Designing a nanobody against a Streptomyces DUF4440 protein

Target, a DUF4440 domain-containing protein from Streptomyces: MSTIATTTDAAAVRALFEANSRAWGDTEAFAGTFTEDADYVTFFGGRMTGRHAIAEGHRGLFEGVLKGSRLYAEIEDLAFPAPGIALVHSRGAVLKGKRTRPSARALSVQTYVMTRGADGRWLIRVFQNTRHRPRVEAFSNWLAHRFGPRGK

Starting nanobody and first template, numbered sequentially: QVQLVETGGGSVQAGDSLTLSCAASERSLIIYLMGWYRQVPGKEREPVAALRTYGGTTNYADSVEGRFTISRDNAKNTMYLRMSSLKPEDTAVYYCAAAIWLGPAGDETYWGQGTQVTVSS

Every structure and every verdict on binding here comes from computation, not measurement.

1. Problem: Binder N59 rests against target F147 and hydrogen-bonds to its backbone; binder A99 has no steady contact. Is the N59D, A99N design predicted to bind less well than the template? Solution: No, about as well, and the template stays. D59 keeps the packing without the hydrogen bond, and N99 grazes target F139 and S140. That bond may be dispensable, or offset by new contacts elsewhere.

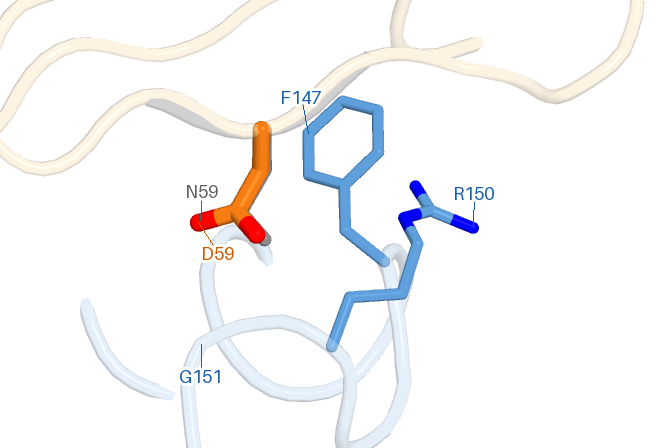
N59D near target F147, R150 and G151, with the old side chain (gray) overlaid on the new pose, the new one orange and the target blue. These views use one predicted model apiece and draw its polar contacts as dashes; the text follows the consensus of the predictions, so the two can differ.

2. Problem: Binder A98 makes no steady contact, and G103 brushes target F43, L61 and L66. Would A98V with G103P improve on the template? Solution: No, it is a predicted setback. P103 meets target W24, H58, L61 and L66, but the binder shifts and its W101 loses target H58. Proline may crowd the loop, though neither swap is tested alone.

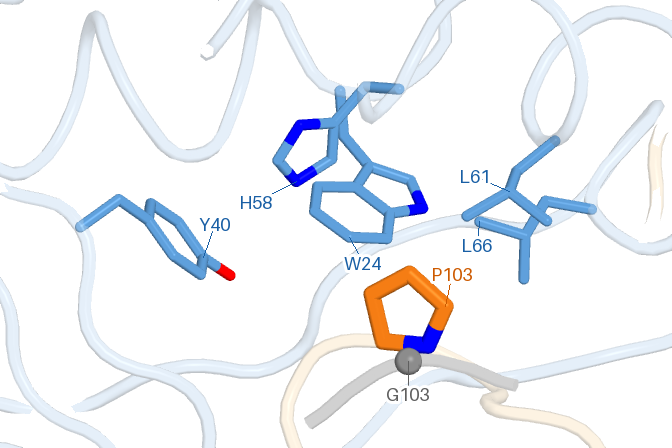
G103P among target W24, H58, L61 and L66.

3. Problem: Binder Y32 lies against target F43 and F44, and binder D107 forms a salt bridge with target R131. Are Y32V and D107E likely to hurt the interaction? Solution: Yes, likely a great deal. No reliable pose emerges. Valine lacks the ring that suits those phenylalanines, and the longer glutamate may misplace the charge.

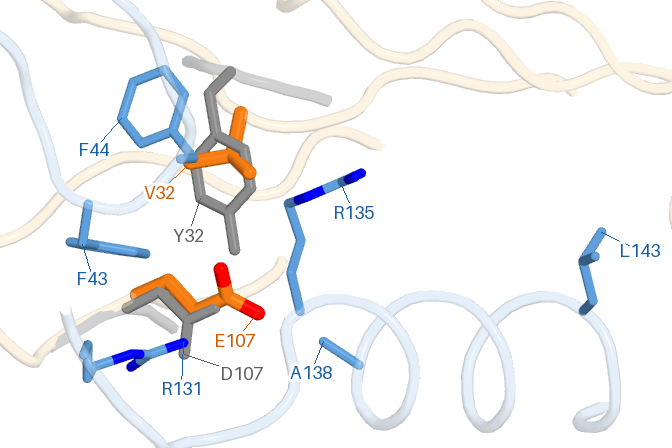
Y32V and D107E near target F43, F44 and R131.

4. Problem: Binder L33, R52 and L102 touch target L143, F147 (lightly) and V65, respectively; binder T109 has no steady partner. Is combining L33F, R52T, L102F and T109V likely to harm binding? Solution: Yes, it is likely very harmful. The binder cannot be placed with confidence, perhaps because rigid rings fit poorly where the leucines sat.

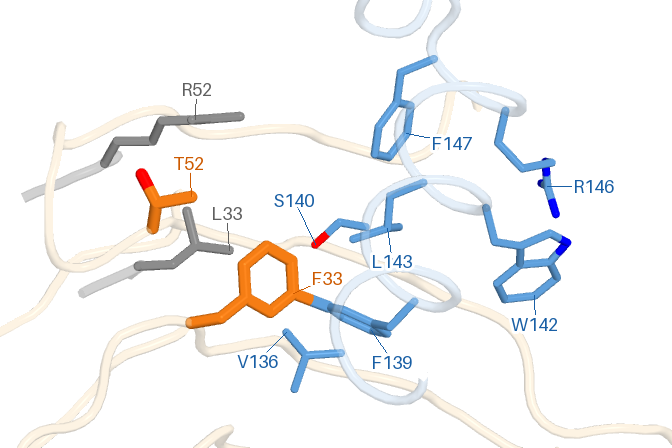
L33F and R52T near target F139, L143 and F147.

5. Problem: Binder W101 nestles among target Y40, T42, F43, F44, M48, H58 and L61. Binder I30 meets target G57, Y32 the phenylalanine pair, and Y54 target G45 and G46. Do I30L, Y32F, Y54R and W101Y weaken or strengthen the association? Solution: They greatly weaken the modelled association, leaving the pose uncertain. Tyrosine may underfill tryptophan's pocket, although the other swaps could contribute.

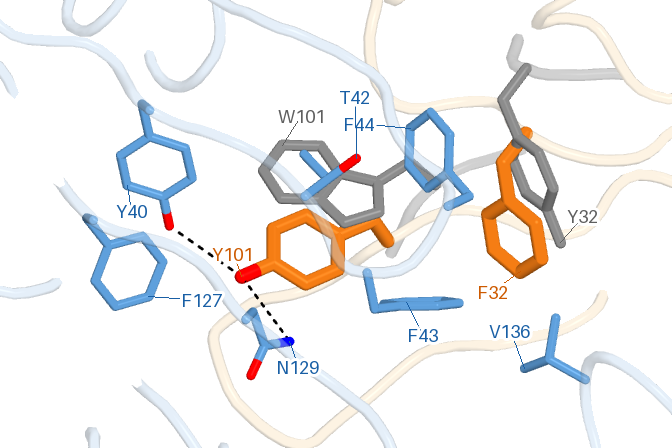
W101Y and Y32F near target Y40, T42, F43 and F44.

6. Problem: Binder P104 touches target W24 and V94, and its backbone hydrogen-bonds to target N129; binder L33, Y54 and W101 sit as before. Which way do L33G, Y54F, W101I and P104S shift affinity? Solution: Predicted affinity drops steeply, with no trustworthy pose. Lost nonpolar bulk is a plausible cause.

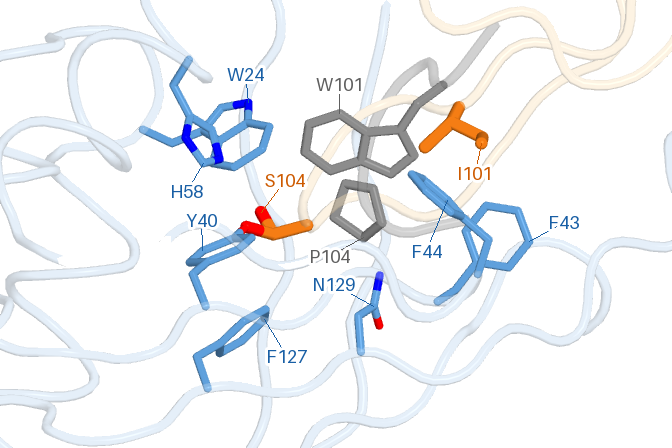
P104S and W101I near target W24, Y40, H58 and N129.

7. Problem: Binder L29 leans on target G60 and L61, L33 on target L143, and D107 pairs with target R131, while binder A99 is unengaged. Is the L29D, L33I, A99P, D107N design expected to bind less well? Solution: Yes, far less well, and its placement is unresolved. Charging a greasy contact, neutralizing a salt bridge and stiffening CDR3 could each cost something.

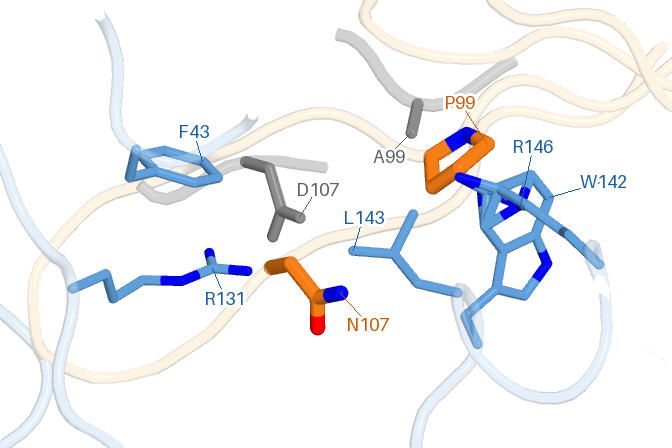
D107N and A99P, overlaid on the template's pose, near target F43, R131 and W142.

8. Problem: In the binder's CDR3, P104 sits against target W24, V94 and N129, and G106 skims target F43 and R131. Would P104F with G106T improve on the template? Solution: Yes, predicted binding improves, and this becomes the template. In a shifted pose, F104 gives up the backbone bond to target N129 but reaches target W24, L71, G92, A93, V94, Q110 and F127. Binder T106 makes only glancing contact, so filling this largely nonpolar pocket is the likelier explanation, though the swaps are not separated.

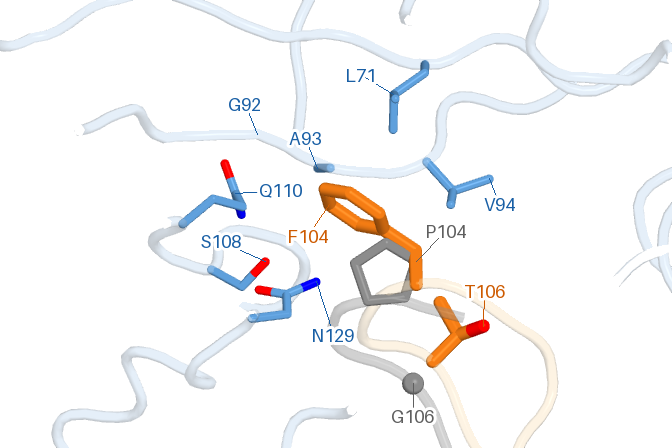
P104F and G106T near target L71, G92, A93, V94 and Q110.

9. Problem: Binder F104 now fills that pocket. Binder Y54 meets target F44 and G46, N59 target L143, and D107 target F43 and R131. Are Y54R, N59F, F104S and D107Y likely to hurt? Solution: Yes, predicted binding suffers badly. The pose moves, and binder R54, S104 and Y107 hydrogen-bond to target G45, N129 and R135, respectively. These bonds apparently cannot repay an emptied pocket and a lost salt bridge.

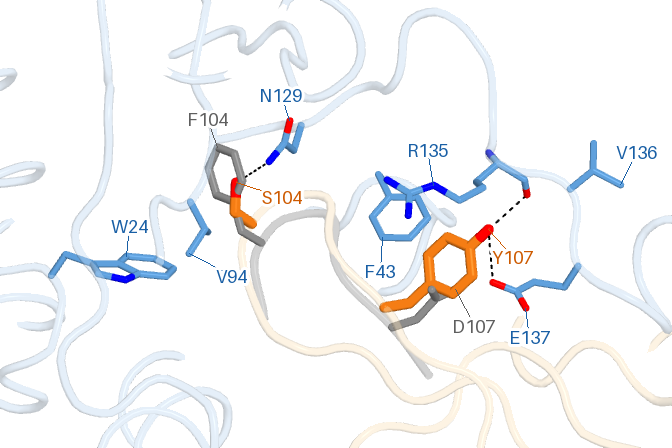
F104S and D107Y near target F43, N129, R135 and E137.

10. Problem: Binder R52 grazes target S140 and N141, and G103 target L61 and L66; binder Y54 and F104 sit as before. Are R52Y, Y54D, G103Q and F104G likely to be harmful? Solution: Yes, likely severely so. No dependable pose is found. Glycine leaves nothing to fill the pocket, and glutamine may crowd the position next door.

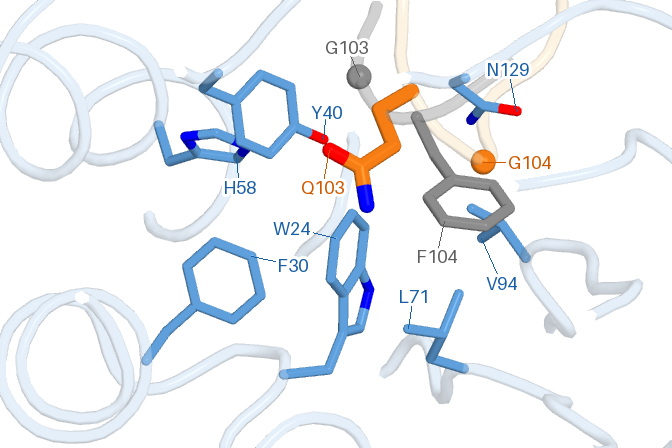
F104G and G103Q, overlaid on the template's pose, near target W24, H58, L71 and V94.

11. Problem: Binder I30 touches target F44 and A105 target R131, with binder R52 at the interface's edge and F104 in its pocket. Do I30D, R52L, F104Y and A105T weaken or strengthen the association? Solution: They are predicted to weaken it sharply. Although the pose shifts, Y104 keeps the pocket contacts and hydrogen-bonds to target Q110, and T105 still meets target R131. Binder D30 and L52 disengage. Losing isoleucine's packing or burying a hydroxyl may be responsible.

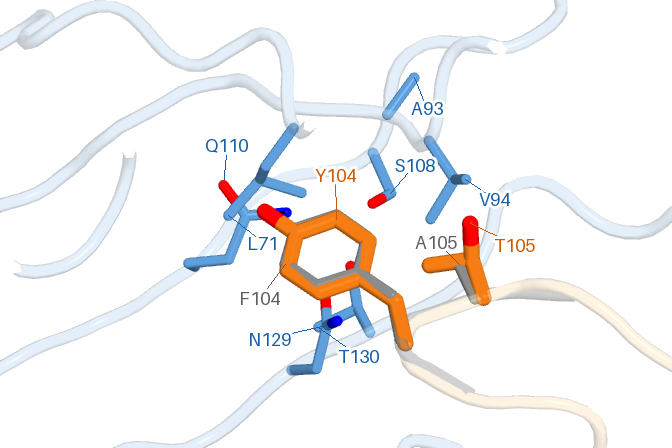
F104Y and A105T near target L71, V94, Q110 and N129.

12. Problem: Binder M34 brushes target F139 and G103 target L61 and L66, while binder Y54 covers target F44 and G46 and D107 pairs with target R131. Which way do M34A, Y54R, G103K and D107Q move affinity? Solution: Far downward in the prediction, with no settled pose. Lysine may push a charge into nonpolar surroundings, and glutamine cannot keep the salt bridge.

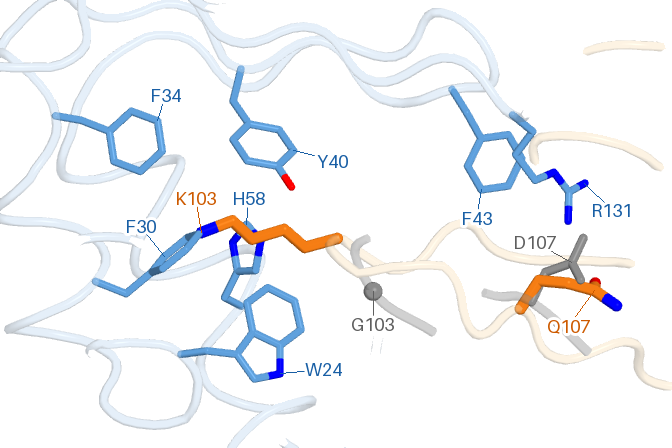
G103K and D107Q, overlaid on the template's pose, near target W24, F43, H58 and R131.

13. Problem: Binder L33 now rests on target F139, and L102 on target V65. Is the L33N, L102R design expected to bind less well? Solution: Yes, much less well. Its position on the target is uncertain, but polar side chains probably suit one or both of these greasy patches poorly.

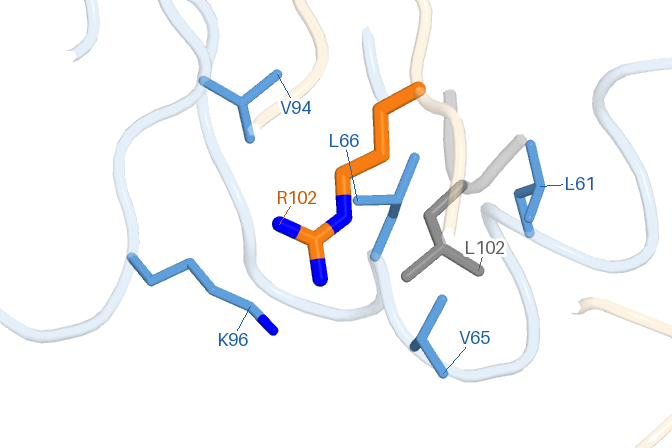
L102R near target L61, V65, L66 and K96.

14. Problem: Binder A50 just reaches target F139 and L143, and L102 contacts target V65. Would A50L with L102I improve on the template? Solution: No, the prediction is a lateral change, so neither swap is kept. The pose adjusts, L50 settles against target F139, and I102 retains target V65. Both positions stay nonpolar, which may explain the tolerance.

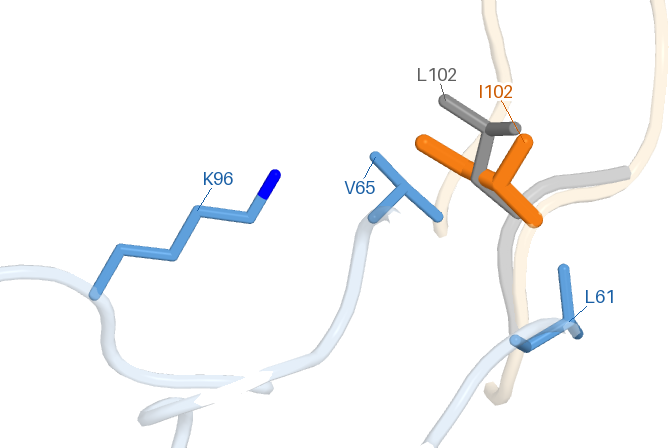
L102I near target L61, V65 and K96.

15. Problem: Binder A97 has no lasting contact, and F104 occupies the pocket around target L71 and V94. Are A97F and F104H likely to hurt? Solution: No, the interaction probably stays about the same, and the template stands. H104 keeps much of the packing, losing target Q110 and F127 but hydrogen-bonding to target N129. Another flat ring seems acceptable here, though binder F97's new contact with target F139 could mask a loss.

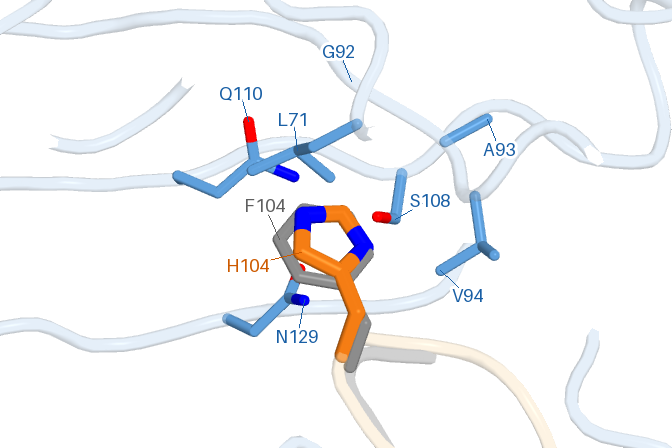
F104H near target L71, V94, Q110 and N129.

16. Problem: Binder Y32 and Y54 both touch target F44, L102 meets target V65, and A105 target R131. Are Y32L, Y54D, L102R and A105F likely to harm binding? Solution: Yes, the expected harm is large, and no convincing pose appears. Stripping away aromatic rings and charging a nonpolar contact are plausible causes.

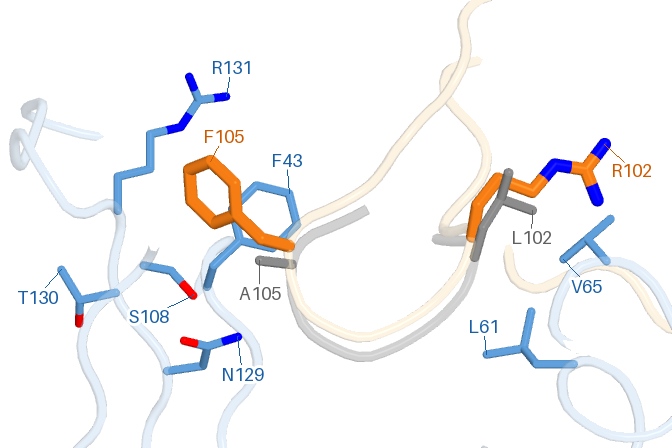
A105F and L102R near target F43, L61, V65 and R131.

17. Problem: Binder W101 and F104 fill their pockets, A105 adjoins target R131, and binder G35 has no steady partner. Do G35T, W101D, F104D and A105D weaken or strengthen the association? Solution: They drastically weaken the computed association, leaving no credible pose. Small, charged aspartates are costly to bury and probably cannot replace the rings.

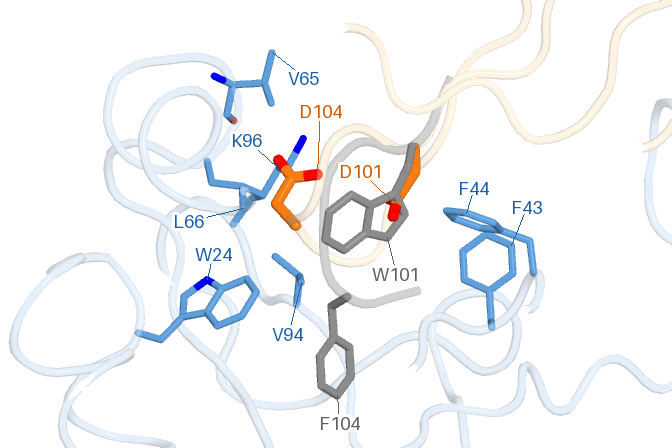
F104D and W101D, overlaid on the template's pose, near target W24, F43, F44 and V94.

18. Problem: Binder M34 lightly touches target F139, while binder G35, T53 and G55 lack steady contacts. Which way do M34V, G35Q, T53I and G55R shift affinity? Solution: Predicted affinity rises, and this becomes the template. Of the new residues, only Q35 even grazes the target, at F139, so their contacts do not explain the gain. The pose shifts and binder D107 adds a salt bridge to target R133, suggesting an indirect effect.

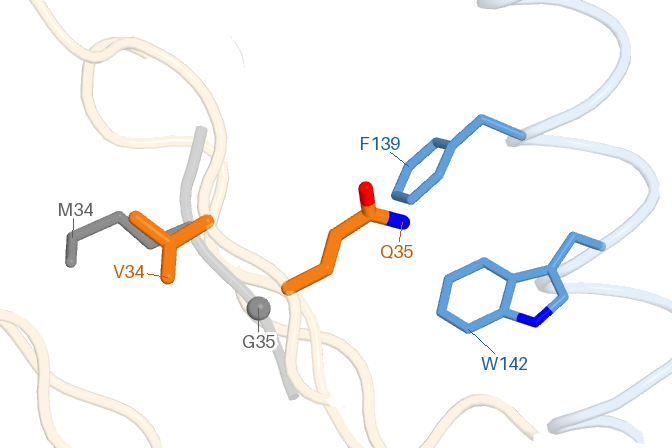
G35Q and M34V near target F139 and W142.

The best design carries M34V, G35Q, T53I, G55R, P104F and G106T. Its interface is modelled with confidence, and it is predicted to bind far better than the start.

Final nanobody: QVQLVETGGGSVQAGDSLTLSCAASERSLIIYLVQWYRQVPGKEREPVAALRIYRGTTNYADSVEGRFTISRDNAKNTMYLRMSSLKPEDTAVYYCAAAIWLGFATDETYWGQGTQVTVSS

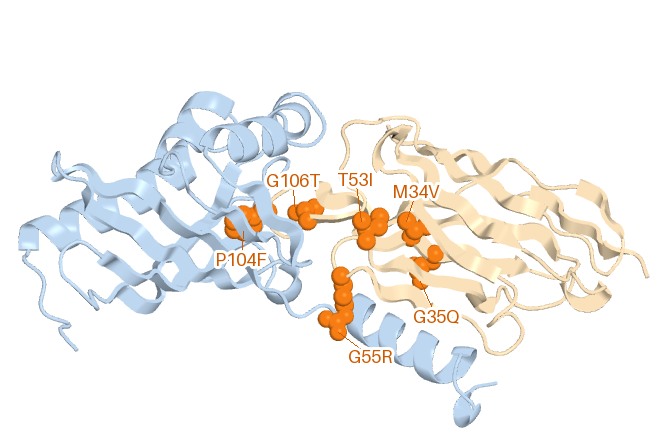
The final complex, with the target pale blue, the binder pale orange and side chains that differ from the start as orange spheres.

The predictions favor two aromatic anchors in the binder's CDR3: tryptophan at 101, in the pocket around target Y40, F43, F44 and H58, and phenylalanine at 104, among target W24, L71, V94 and F127. Histidine may also serve at 104. Between the anchors they favor leucine or isoleucine at 102, against target V65, and glycine at 103. Binder D107 supplies a negative charge for target R131 and R133, while binder I30, Y32 and Y54 provide nonpolar and aromatic cover around target F44.

Designs that strip the rings from the anchors, put charges on nonpolar contacts or replace binder D107 all fare much worse in the predictions. Because the swaps come in groups, these are patterns to avoid, with no single swap established as the cause.